User: The site on this Actinomycetes monooxygenase mixes greasy leucine and methionine side chains with charged arginines and glutamates. How does a minibinder cover one kind while accommodating the other?

Target: MSELAGQVGSFRVLLTVRVKPGLEADFEKAWAQGSAEVTAQPANLGHTLARSAQEDSVYYVVSDWTDRHSFLAFESSAEHVAHREKLHPYRNGGSLAMMHLVEGAG

Starting binder: HLTKAERIAKGEKLFARLYPELAPGIVKAYGLSKEREAAMRAESKKQFVANVLEDDSEEESKPALLAFFLFFV

Expert: Comparing mutations offers clues. All structures and binding effects here are computed, and none has been measured.

User: What do A64L and L70R do to the strength of the complex?

Expert: They are predicted to strengthen it greatly, making this the best design so far. The start has no reliable pose. Now binder L64 rests against target L72 and M98, and binder R70, also on helix 3, lies along target R84 despite their like charges. Leucine plausibly covers the greasy patch better than alanine, though neither mutation is tested alone.

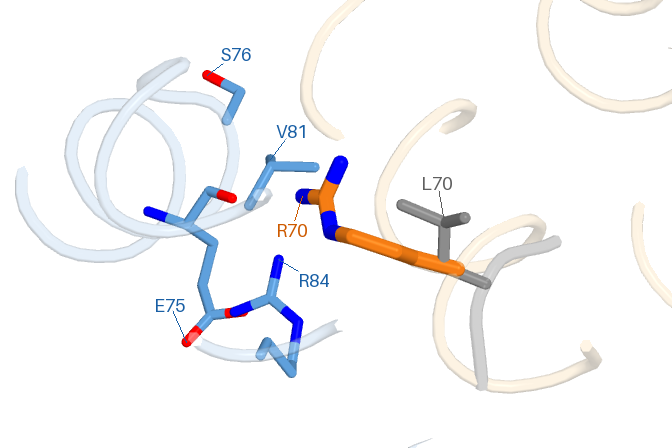
L70R is shown with the old side chain gray, the new one orange, and target E75, S76, V81 and R84 blue. Throughout, dashed lines are the polar contacts of just the one model drawn; the text follows the consensus of the predictions, so the two can differ.

User: Building on that, sort L53E with R70N: stronger binder, weaker binder, or no change?

Expert: A much weaker binder, by prediction. Binder loop residue L53 had touched target R68, and R70 target R84; the variant finds no convincing pose. Either lost contact could matter.

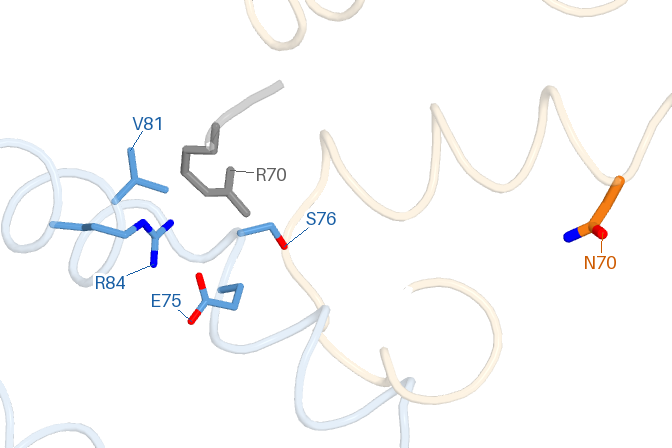
R70N is overlaid on the earlier pose, near target E75 and R84.

User: Characterise the effect of L53K with F68P.

Expert: Very unfavourable: modelled binding suffers, and the pose becomes uncertain. Binder F68 had covered target L96 and M98. Proline removes that ring and may distort helix 3, while lysine could repel target R68.

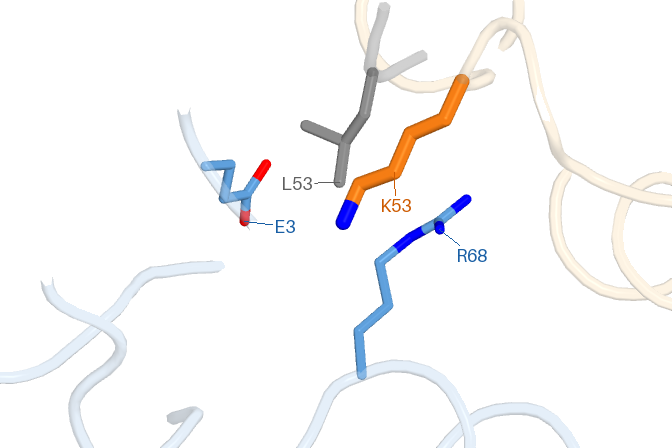
L53K is shown with target E3 and R68.

User: Quick check on D56W with R70H: gain, loss, or wash?

Expert: A large predicted loss. Binder loop residue D56 trades its salt bridge to target R68 for tryptophan packing on target L72. H70 still meets target R84, but the pose shifts and binder Y30 loses its hydrogen bond to target E85.

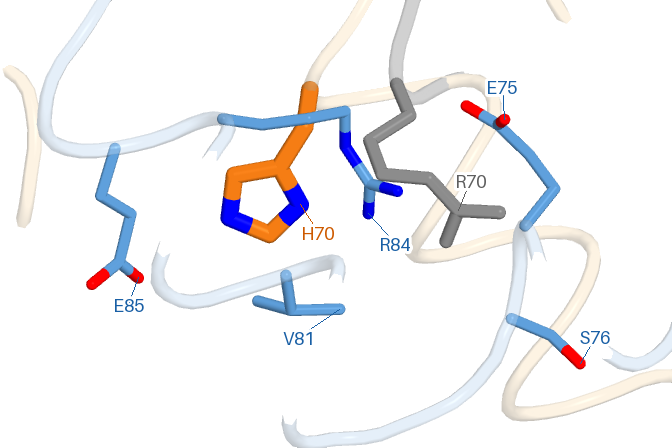
R70H is shown with target E75, R84 and E85.

User: What is the expected effect of Y30H with R70G?

Expert: They are expected to diminish binding sharply, leaving no dependable pose. Y30, on binder helix 1, had touched target E85 and H88. Histidine may not reach as far, and glycine both removes a side chain and tends to loosen helices.

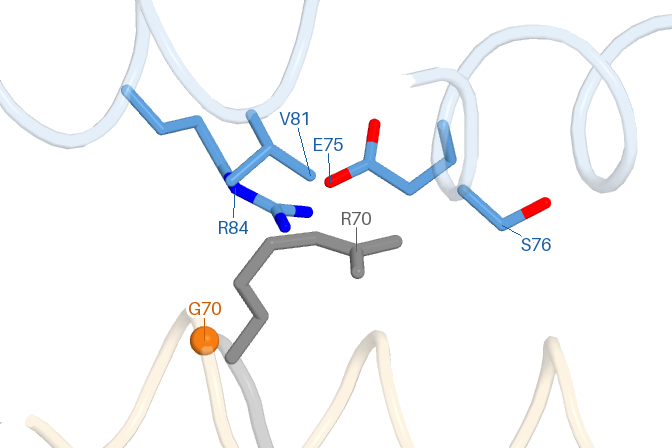
R70G is shown with target V81 and R84.

User: What do D56W and F68V do to the complex?

Expert: They weaken it greatly in the model. Binder W56 lies against target R68 and M98 but cannot form aspartate's salt bridge, and V68 only grazes target L96. New contacts, including a bridge from binder E60 to target R68, apparently cannot compensate.

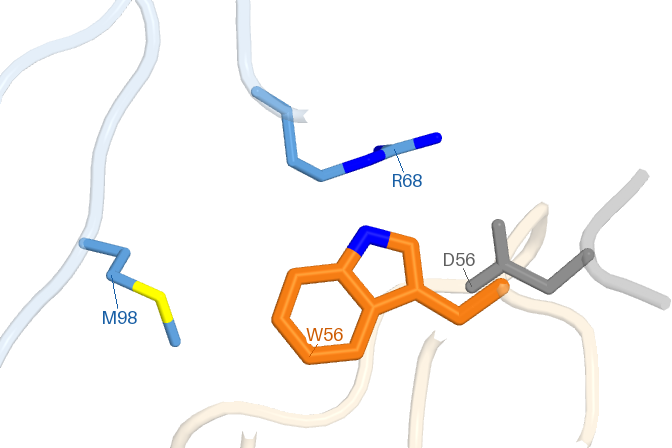
D56W is shown with target R68 and M98.

User: Which bin for A38E with L53E: stronger, weaker, or unchanged?

Expert: Much weaker, as computed, with no settled pose. The leucine against target R68 is gone. A38, on binder helix 2, had no lasting target contact, so contacts cannot explain any part it plays.

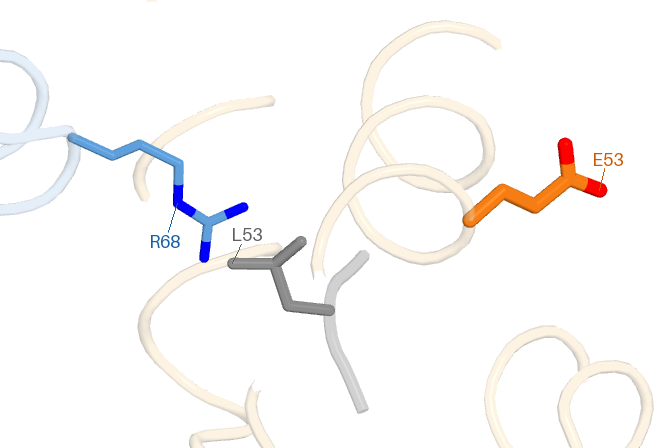
L53E is overlaid on the earlier pose, beside target R68.

User: How would you characterise L53V with F71M?

Expert: Unfavourable: predicted binding suffers. V53 still touches target R68. On binder helix 3, M71 keeps the ring's contacts with target L15, R91 and L96, but exchanges E75 and R84 for G94 and S95. These contacts single out neither mutation.

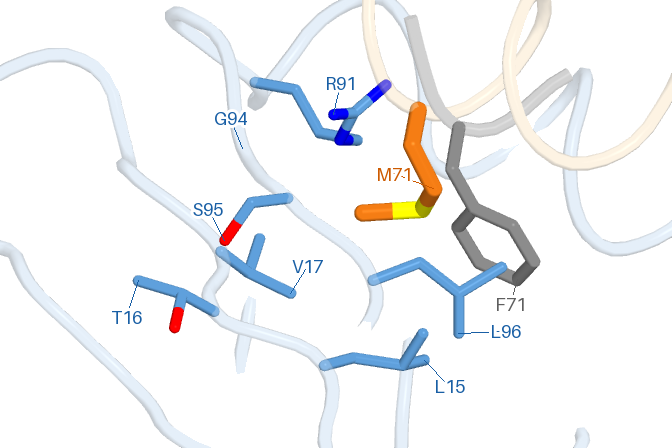
F71M is shown with target L15, G94, S95 and L96.

User: L64I with F68V: gain, loss, or wash?

Expert: A heavy loss in the prediction. Binder I64 merely brushes target R68, L72 and M98, while V68 loses steady contact. Both side chains branch near the backbone, which probably limits their reach and suits a helix less well.

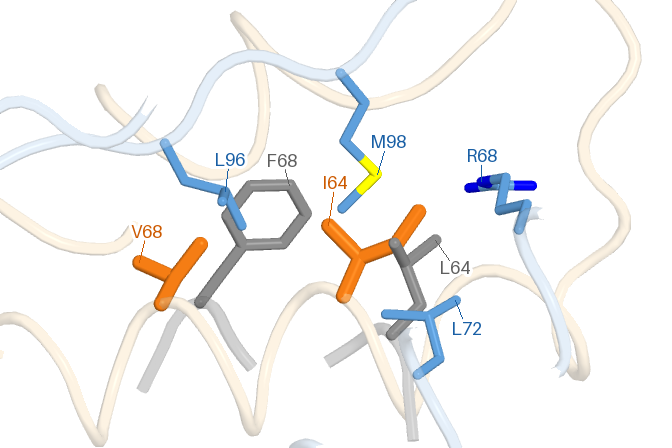
L64I and F68V are shown with target L72, L96 and M98.

User: What should I expect from L64Y with F71D?

Expert: Binding is expected to fall steeply, with no trustworthy pose. Tyrosine may crowd target L72 and M98, while aspartate puts a charge where the binder's ring met greasy target L15 and L96 and acidic E75.

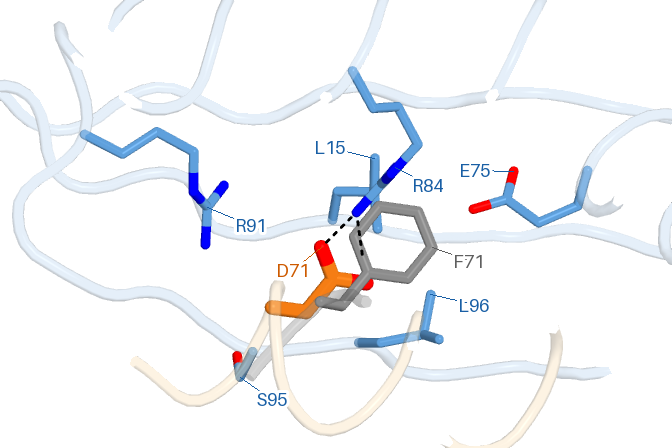
F71D is shown with target L15, E75 and L96.

User: What do P63L and R70I do to binding strength?

Expert: They are predicted to weaken it greatly. On binder helix 3, L63 only skims the target, as proline did. Uncharged I70 rests on target V81 and R84. Binder E60 gains contacts with target R68 and H69, but Y30 loses its hydrogen bond to target E85 and its packing on H88.

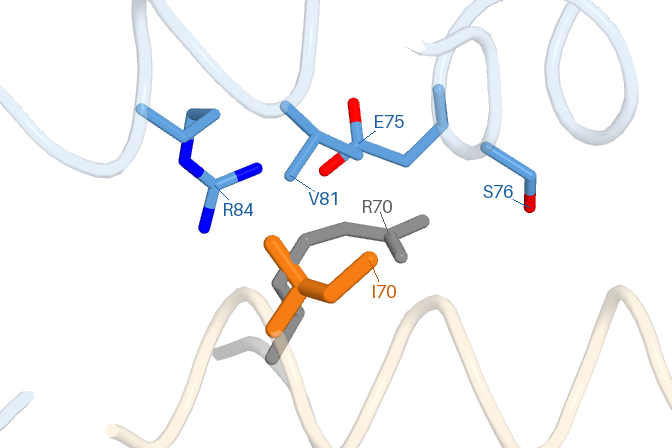
R70I is shown with target V81 and R84.

User: Sort Y30Q with D56E: stronger, weaker, or no change?

Expert: Far weaker in the model, and differently docked. Binder Q30 meets target P21 instead of E85 and H88, and E56 makes no bridge to target R68. Keeping the negative charge does not suffice in this pair.

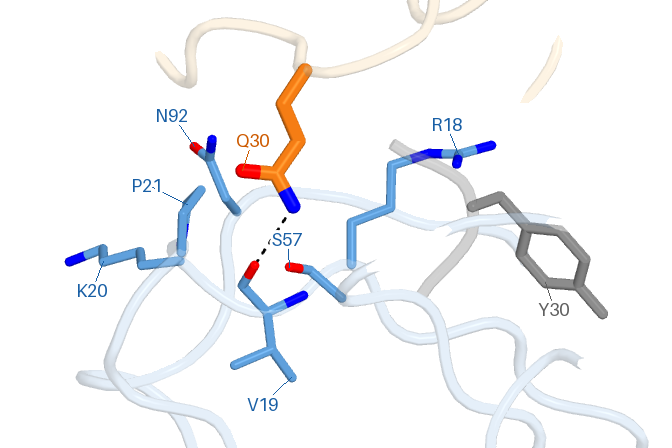
Y30Q is shown near target K20 and P21, with the old binder overlaid on the new pose.

User: Characterise S61A with P63L.

Expert: Favourable: predicted binding improves, and this becomes the best design so far. Binder L63 now settles against target L72, which proline only grazed, and E60 gains a salt bridge to target R68 and a hydrogen bond to H69. Position 61 has no steady target contact either way, though alanine may stabilise helix 3. The earlier loss with P63L may therefore reflect its partner, R70I.

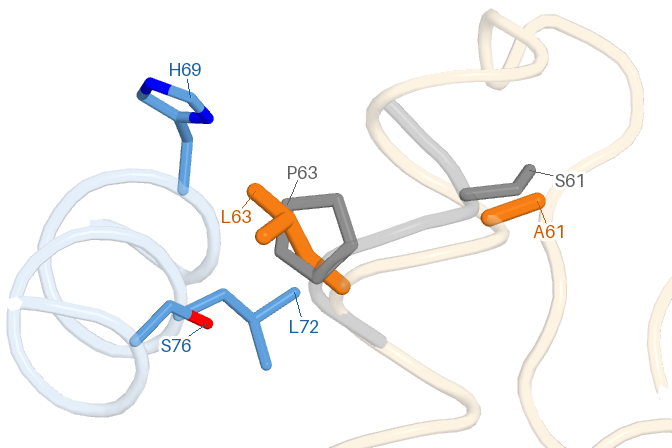
P63L and S61A are shown with target H69, L72 and S76.

User: From that design, L53E with F71A: gain, loss, or wash?

Expert: A predicted gain, carried forward as the best design so far. Binder A71 gives up the ring's contacts with target L15, E75 and the target's own F71. Instead, binder A71 and F72 form backbone hydrogen bonds with target strand residues S95 and G94, and binder R70 bridges to target E75. The smaller residue may let the backbone approach the strand. E53 still touches target R68, so its earlier losses seem to depend on context.

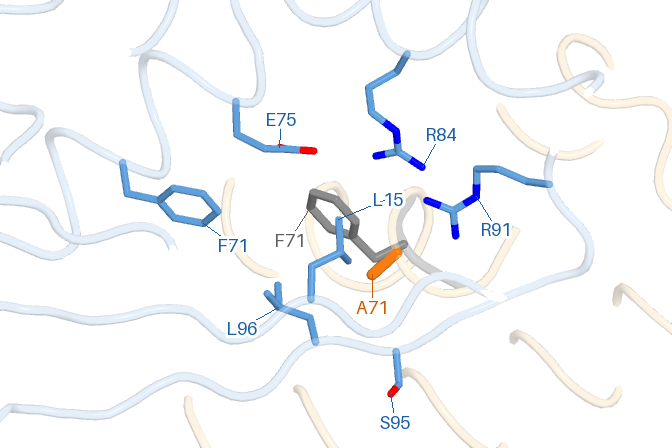
Binder F71A is shown with target L15, E75, S95 and L96.

User: What is the expected effect of L64F with A67E?

Expert: They are expected to diminish binding greatly. Binder F64 touches more target residues than leucine, and E67 bridges to target R84, but it also puts a negative charge against target E75, where alanine sat. Binder E60 and R70 lose their salt bridges. Crowding or repulsion could be responsible.

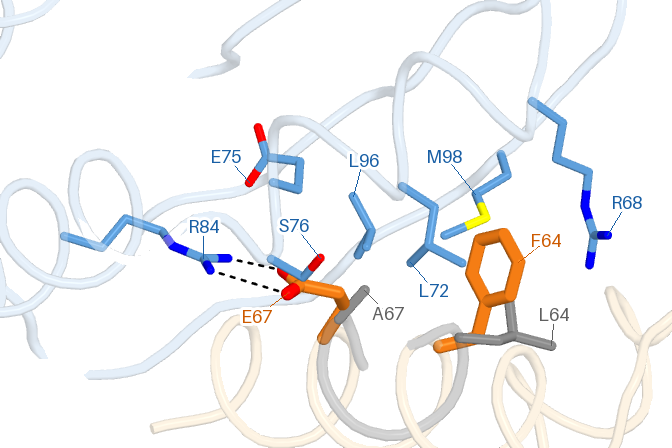
L64F and A67E are shown with target L72, E75, R84 and M98.

User: What do F68A and A71M do to the complex?

Expert: They weaken it greatly, by prediction. Binder A68 no longer reaches target L96 and M98. M71 touches target L15 but loses the backbone pairing with S95, so both greasy cover and strand bonding decline.

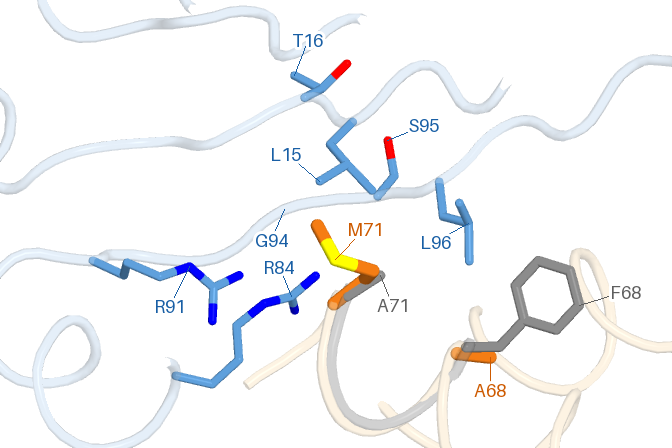
A71M and F68A are shown with target L15, S95 and L96.

User: Which design is best overall?

Expert: The one carrying L53E, S61A, P63L, A64L, L70R and F71A, predicted to bind far better than the start, in a confidently modelled pose.

Its sequence: HLTKAERIAKGEKLFARLYPELAPGIVKAYGLSKEREAAMRAESKKQFVANVEEDDSEEEAKLLLLAFFRAFV

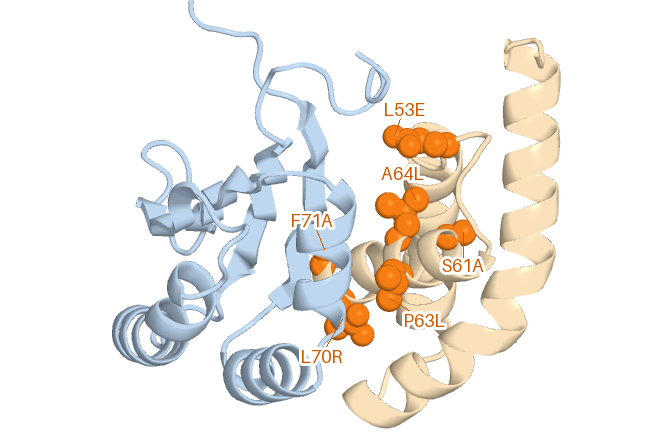
The final complex shows the target in pale blue, the binder in pale orange, and side chains changed from the start as orange spheres.

User: What does this target want from a binder?

Expert: The predictions favour a greasy face on binder helix 3, with L63, L64 and F68 covering target L72, M98 and L96. Around it, they favour acidic D56 and E60 beside target R68, R70 beside target E75, and Y30 against target H88. Alanine seems to suit position 67, next to target E75, and position 71, where the backbone pairs with the target strand.

Because the mutations come in pairs, individual preferences are inferences. With that caution, the predictions argue against shrinking binder F68, replacing Y30, D56 or R70, putting isoleucine or an aromatic ring at 64, and placing acids at 67 or 71.